User: The target is a MarR family transcriptional regulator from Eubacteriales.

Target sequence: MITQKGYEELVKIDSIRTLRVFLKLAQLANFEGNTSVTQSVIAKELNLKNKSNVNIAIAELFQKDFIRKKIEGKKITYYLNPDYFVTQKGYKVLQKDYENLNFDISLALKNLNWEEI

Starting minibinder: SLLDARSQRALRILNQPEKFGDFREYLTALIRALRRAEFPDLADFARDVRASLARKPPSRRPRLLRNFRRKFGTILRIAIRDQRKKAARAAAQ

Predicted starting complex, target first:
């Protein structure tokens, strides 16, 4: 369930592709508030011809802390921020899991296009 | 806490570019404040931005400053919030 704060932050996103990717992740999230679907699967389900379009959307969601990722070998799991999306597991438990994942400042900065609007 | 006070100072500098003579002086102050707040990756990025200004036309600098403040500020605010939450969790054990 998207929270009131989640709606307030989502309306600030200019890219419909970024919004659609977030909503797809929220649709696919399990009880633990995460999903391991691949970017290729997301691209196919949203009828996007290029996986790079999903990667750009994921980078924006990460930079704005809508999601964090956990990497286990080749498996990537996306955790949705409980400030914006909660399951019946409950905010406090979800937030503890989410906070155990780092906000990776270096990764957020790597994709920051500060010279563009 | 001391760390939180330093983080708030970095945020104040970010939001008050008019208190500095130019974009370079603004970034110089911001870089120092970010290092004191223990955000070395943010400080290194701001240093690289400062170094890049020599290759930017002066006419583009006001727009570049607005874009930098907005986009870098989003990351800084999230970094500060995450730092606070981790400090609070560590204190609670």
């Amino acid at each position: 369930m998207i929270t009131q704060k989640g709606y307030e932050e989502l309306v600030k996103i200019d890219s419909i592709r970024t919004l659609r990717v977030f909503l797809k992740l929220a649709q696919l999230a399990n009880f633990e508030g995460n999903t391991s679907v691949t970017q290729s699967v997301i691209a196919k389900e949203l009828n996007l011809k290029n996986k790079s379009n999903v990667n750009i959307a994921i980078a924006e969601l990460f930079q704005k802390d809508f999601i964090r990722k956990k990497i286990e070998g080749k498996k990537i799991t996306y955790y949705l921020n409980p400030d914006y999306f909660v399951t019946q597991k409950g905010y406090k438990v979800l937030q503890k899991d989410y906070e155990n994942l780092n906000f990776d400042i270096s990764l957020a900065l790597k994709n920051l296009n500060w010279e563009e609007i | 806490s001391l760390l939180d006070a330093r983080s708030q100072r970095a945020l104040r500098i970010l939001n008050q570019p008019e208190k500095f003579g130019d974009f370079r002086e603004y970034l110089t102050a911001l870089i120092r404040a970010l290092r004191r707040a223990e955000f070395p990756d943010l400080a290194d990025f701001a240093r690289d931005v400062r170094a890049s200004l020599a290759r930017k036309p002066p006419s583009r600098r006001p727009r570049l400053l607005r874009n930098f403040r907005r986009k870098f500020g989003t990351i800084l605010r999230i970094a500060i919030r995450d730092q606070r939450k981790k400090a609070a969790r560590a204190a609670a054990q």

Expert: All structures and outcomes here come from computer prediction, and none from laboratory measurement.

User: The first round is R70E. In the binder's fourth helix, R70 only grazes the target's E116 and I117. What does reversing its charge do?

Expert: It is predicted to be neutral. E70 makes no lasting contact with the target, and the position is probably too peripheral for its charge to matter much. The starting design remains the current lead.

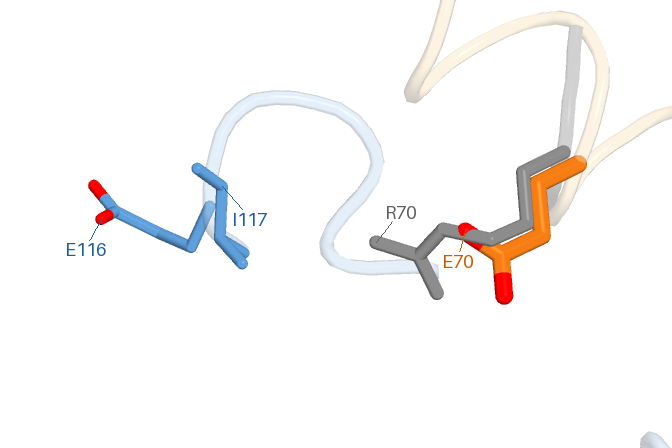
R70E near the target's E116 and I117, with the old side chain in gray, the new one in orange and target residues in blue. Throughout, dashed lines are the polar contacts of just the one model drawn; some don't hold up in repeat predictions, and the text doesn't count them.

User: What about L64K? In the same helix, L64 rests against the target's W114 and E115.

Expert: The calculation strongly disfavors it, so it is dropped. The complex can no longer be modelled with confidence, leaving the lysine's contacts unknown. A charge may be costly where leucine covered the tryptophan ring, even with a glutamate nearby.

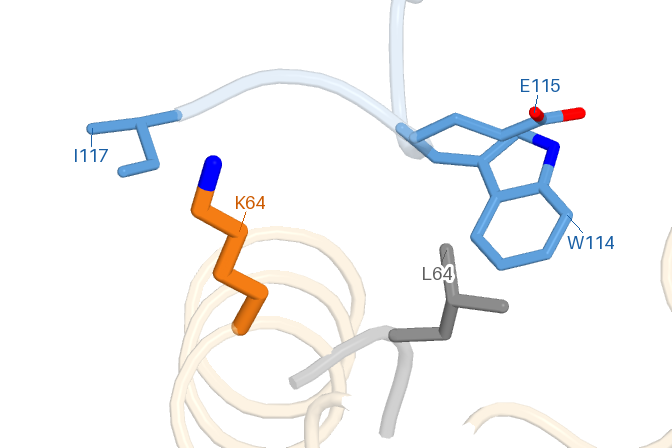
L64K laid onto the earlier design's pose, beside the target's W114, E115 and I117.

User: Further along that helix, K85 forms a salt bridge with the target's D83 and lies against E99. How does K85R fare?

Expert: It is predicted to be beneficial and joins the current lead. R85 keeps the same partners, and the binder's R81 now also pairs with D83, although the binder's D41 and N67 lose contacts elsewhere. Arginine's broad guanidinium group may suit this acidic patch better than lysine's amine.

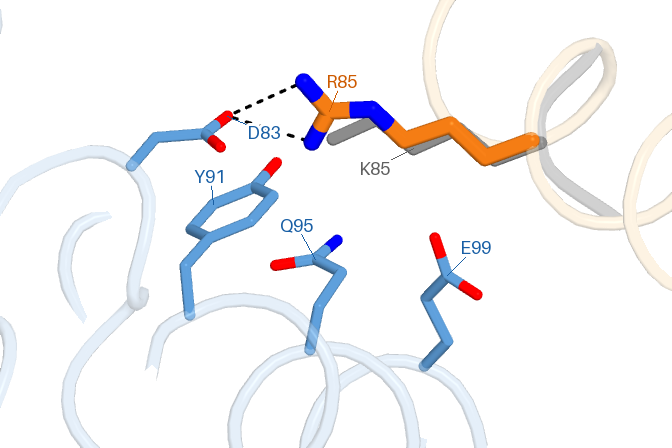
K85R with the target's D83, Y91, Q95 and E99.

User: Next is F45N+L64I+R89A. F45, in the third helix, touches the target's L109, L112 and W114; L64 meets W114 and E115; and R89 forms a salt bridge with E99.

Expert: This combination is strongly disfavored by the calculation and is not kept. N45 reaches only L109, I64 only W114, and A89 hardly brushes E99. Losing both hydrophobic coverage and a charge pair is a plausible cause, but the round cannot divide the blame among the substitutions.

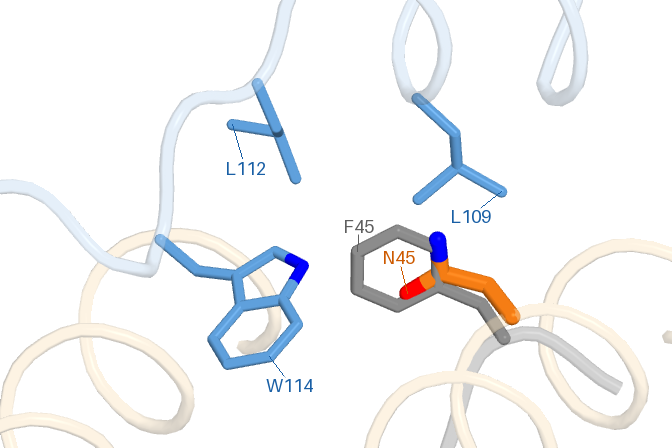
F45N, from the combined substitution, with the target's L109, L112 and W114.

User: I78, in the fourth helix, sits against the target's K64, D65 and F103. What happens with I78F?

Expert: The prediction is strongly deleterious, so isoleucine stays. F78 touches the same residues, and the binder's A79 and D82 even gain contact with F103, so the contacts do not explain the result. The rigid ring may simply fit this spot poorly.

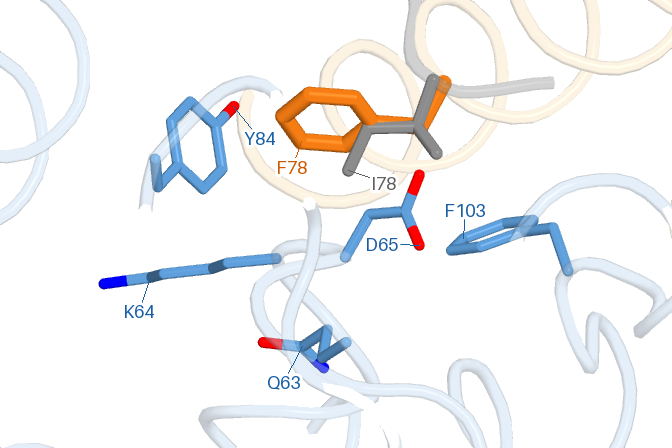
I78F among the target's Q63, K64, D65, Y84 and F103.

User: And L64I alone, at the leucine that meets the target's W114 and E115?

Expert: That comes out neutral, leaving the current lead as it is. I64 keeps both partners. Since isoleucine is tolerated and lysine is not, the position appears to need hydrophobic character more than an exact shape. It also suggests that F45N, R89A or the combination caused the earlier loss.

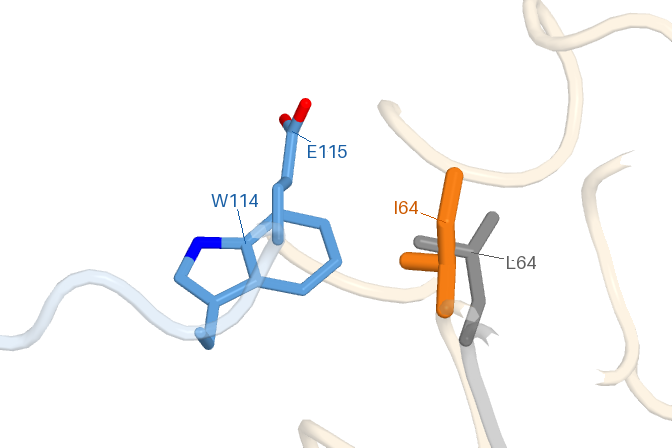
L64I next to the target's W114 and E115.

User: The binder's F72, also in the fourth helix, contacts the target's L109. How is F72W judged?

Expert: The calculation neither favors nor disfavors it, and it is not adopted. W72 only skims L109 and L112. The larger ring seems to be accommodated without adding useful packing.

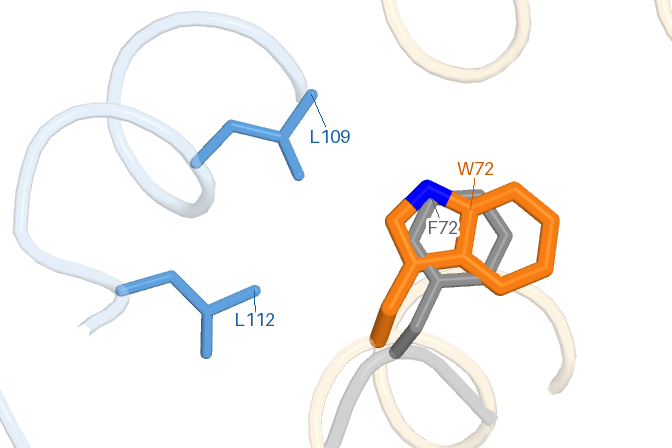
F72W with the target's L109 and L112.

User: V49, in the third helix, leans on the target's W114. What does V49G do?

Expert: It is predicted to be deleterious, so valine is retained. G49 scarcely reaches W114, and contacts around the target's C-terminal tail rearrange, with the binder's K71 losing its hydrogen bond to the N113 backbone. Glycine probably leaves a gap beside the tryptophan and may also loosen the helix.

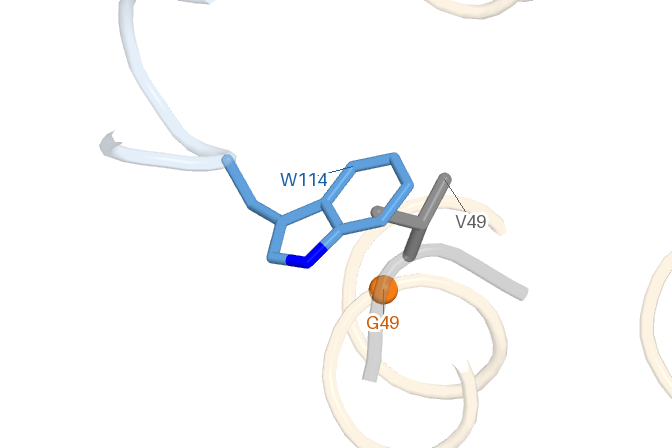
V49G beside the target's W114.

User: Now I75L. This fourth-helix isoleucine nestles among the target's Q63, F103, A108, L109 and L112.

Expert: It is strongly disfavored by the calculation and set aside. L75 has the same neighbors, but the binder's F39 and A79 lose the target's I105, and K86 loses its hydrogen bond to N102. Leucine is the same size but branches farther from the backbone, which may shift how the binder sits in this largely hydrophobic pocket.

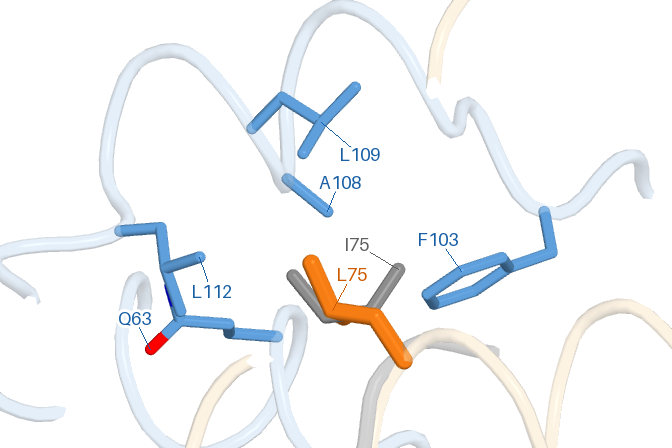
I75L surrounded by the target's Q63, F103, A108, L109 and L112.

User: What about I78R, at the isoleucine touching the target's K64, D65 and F103?

Expert: This is predicted to be strongly deleterious, and the current lead stands. R78 forms a salt bridge with D65 and still meets F103, but it leaves K64 and brings its positive charge close to the target's R68. Together with I78F, this suggests that the site prefers a compact aliphatic side chain to a larger one, whether aromatic or charged.

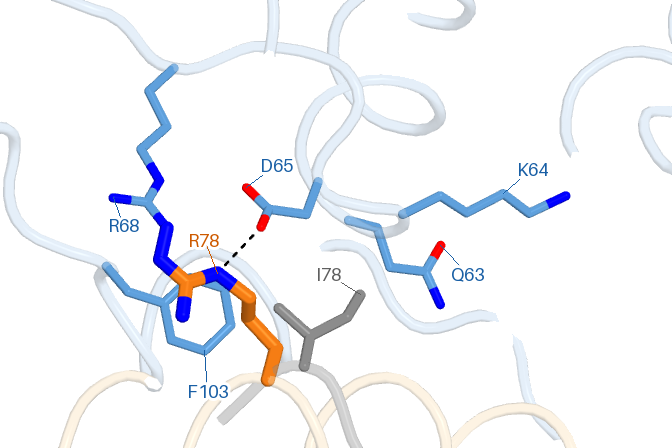
I78R with the target's Q63, K64, D65, R68 and F103.

User: In the third helix, D41 makes a hydrogen bond to the target's S106. How does D41K compare?

Expert: It is neutral in the prediction and is not carried forward. K41 also hydrogen-bonds to S106, while the binder's F39 loses touch with I105. A serine hydroxyl can both donate and accept hydrogen bonds, which may explain why either charge serves.

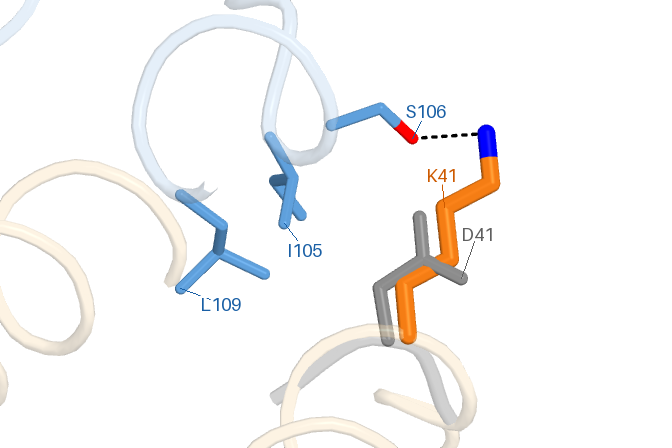
D41K near the target's I105, S106 and L109.

User: Then F45Y, at the ring lying against the target's L109, L112 and W114?

Expert: The calculation finds little difference, so the current lead is unchanged. Y45 keeps all of those partners. The aromatic ring presumably does the work, with room to spare for a hydroxyl.

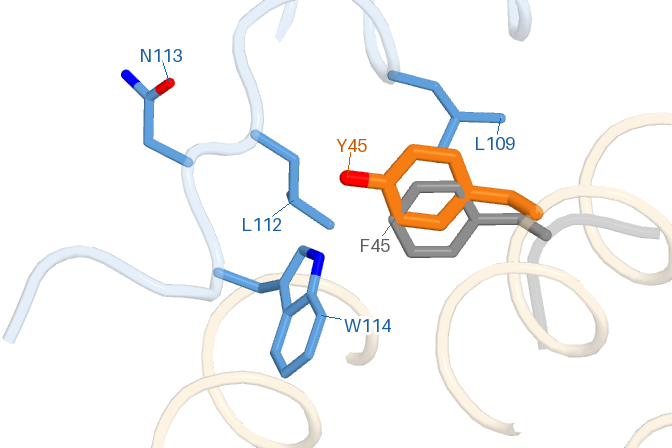
F45Y with the target's L109, L112, N113 and W114.

User: What does D41Y do to the aspartate that hydrogen-bonds with the target's S106?

Expert: It is predicted to be neutral, and aspartate remains. Y41 rests against S106 without the hydrogen bond. With acidic, basic and aromatic residues performing alike, that bond looks dispensable and the position permissive.

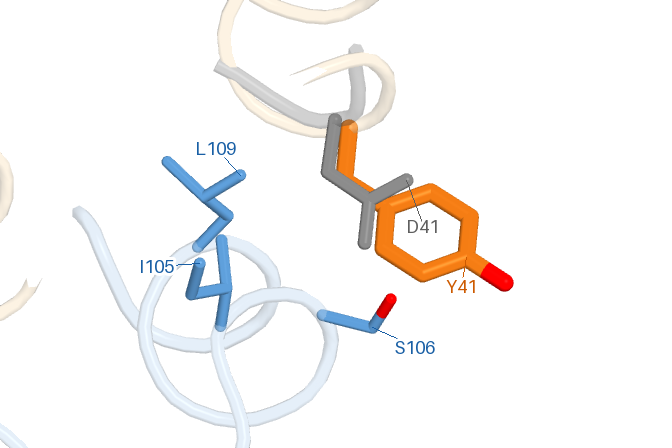
D41Y near the target's I105, S106 and L109.

User: F39, in the loop before the third helix, touches the target's I105. What about F39M?

Expert: The calculation disfavors it, and phenylalanine is kept. M39 has no persistent target contact. The binder's A79 also loses I105, and K71 loses its hydrogen bond to the E116 backbone. A flexible methionine probably covers I105 less well than a flat ring does.

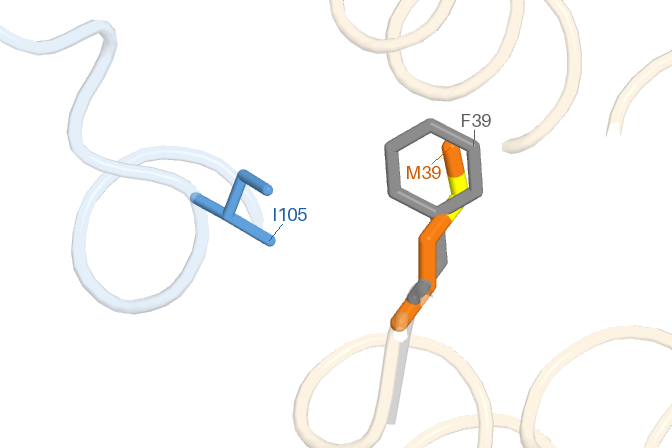
F39M beside the target's I105.

User: Next comes Q83R. The binder's Q83, in the fourth helix, makes no steady contact with the target.

Expert: It is favored by the calculation and enters the current lead alongside K85R. R83 does not engage the target either. Elsewhere, the binder's L64 gains contact with I117 and R81 moves away from the target's like-charged K5, though K86 moves closer to the target's R68. Any effect is presumably indirect, and the contacts give no clear explanation.

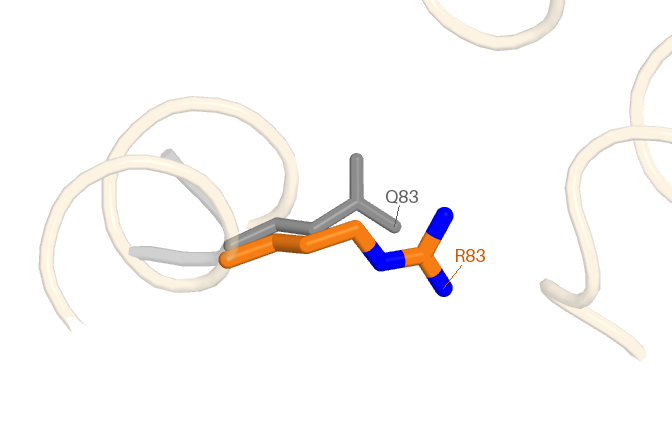
Q83R, with no target residue close enough to be drawn.

User: How about D41E+F45Y+T74P? D41 hydrogen-bonds to the target's S106, F45 contacts L109, L112 and W114, and T74, in the fourth helix, just brushes K64.

Expert: The set is predicted to be beneficial, and all three substitutions pass into the current lead. E41 lies against I105 in place of the S106 bond, Y45 keeps the same partners, and P74 has no regular target contact. The binder's I75 loses L109. Proline usually bends or strains a helix and might adjust the fit here, but no single substitution can be credited. F45Y was neutral on an earlier lead, and the other two are untested alone.

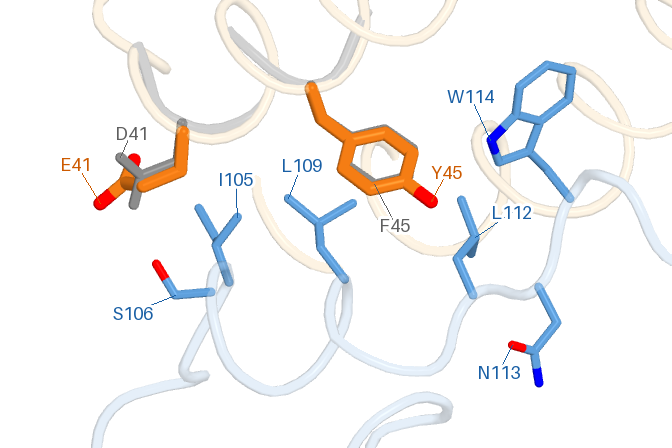
F45Y and D41E with the target's I105, S106, L109, L112, N113 and W114.

User: And E41G+Y45I+R63K? E41 touches the target's I105, Y45 meets L109, L112 and W114, and R63, in the fourth helix, rests on I117.

Expert: The calculation strongly disfavors this set, and it is discarded. No reliable binding arrangement emerges, so the new contacts cannot be described. Both strongly disfavored variants at position 45 lack the aromatic ring, which hints at its importance, but each also carries other substitutions. Here, glycine in the helix or the loss of R63 could contribute too.

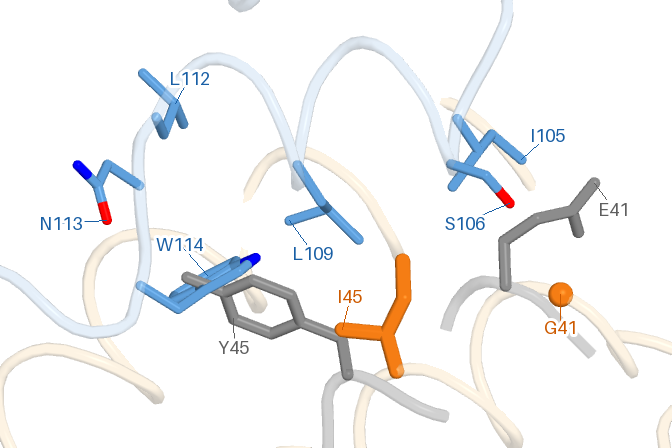
Y45I and E41G with the target's I105, S106, L109, L112, N113 and W114.

User: Which design is best overall, and what does this target want from a binder?

Expert: The best design carries D41E+F45Y+T74P+Q83R+K85R. The calculation strongly favors it over the starting design and models its interface with confidence.

Final sequence: SLLDARSQRALRILNQPEKFGDFREYLTALIRALRRAEFPELADYARDVRASLARKPPSRRPRLLRNFRRKFGPILRIAIRDRRRKAARAAAQ

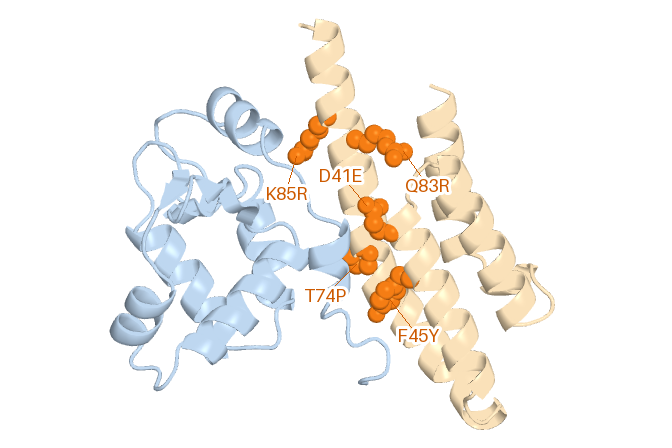
The whole final complex, with the target in pale blue, the binder in pale orange and the side chains that differ from the start as orange spheres.

The predictions favor close hydrophobic coverage of the target's F103, I105, L109, L112 and W114. The most demanding binder positions tested are 75 and 78, where isoleucine is preferred. F39 and L42 cover I105, a phenylalanine or tyrosine at 45 spans L109, L112 and W114, and V49 and F68 flank the tryptophan. Position 64 accepts leucine or isoleucine.

Polar contacts surround this core. The binder's R81, R85 and R89 pair with the target's acidic D65, D83 and E99, with arginine favored over lysine at 85. The binder's D82 pairs with the target's R68, K56 pairs with E115, and N67 and K71 hydrogen-bond to the backbone of the target's tail. Binder positions 41, 70 and 72 tolerate the single substitutions tried, and arginine at 83 is favored without touching the target.

The predictions argue against lysine at 64, glycine at 49, methionine at 39, leucine at 75 and larger side chains at 78. More tentatively, they also argue against removing the aromatic ring at 45.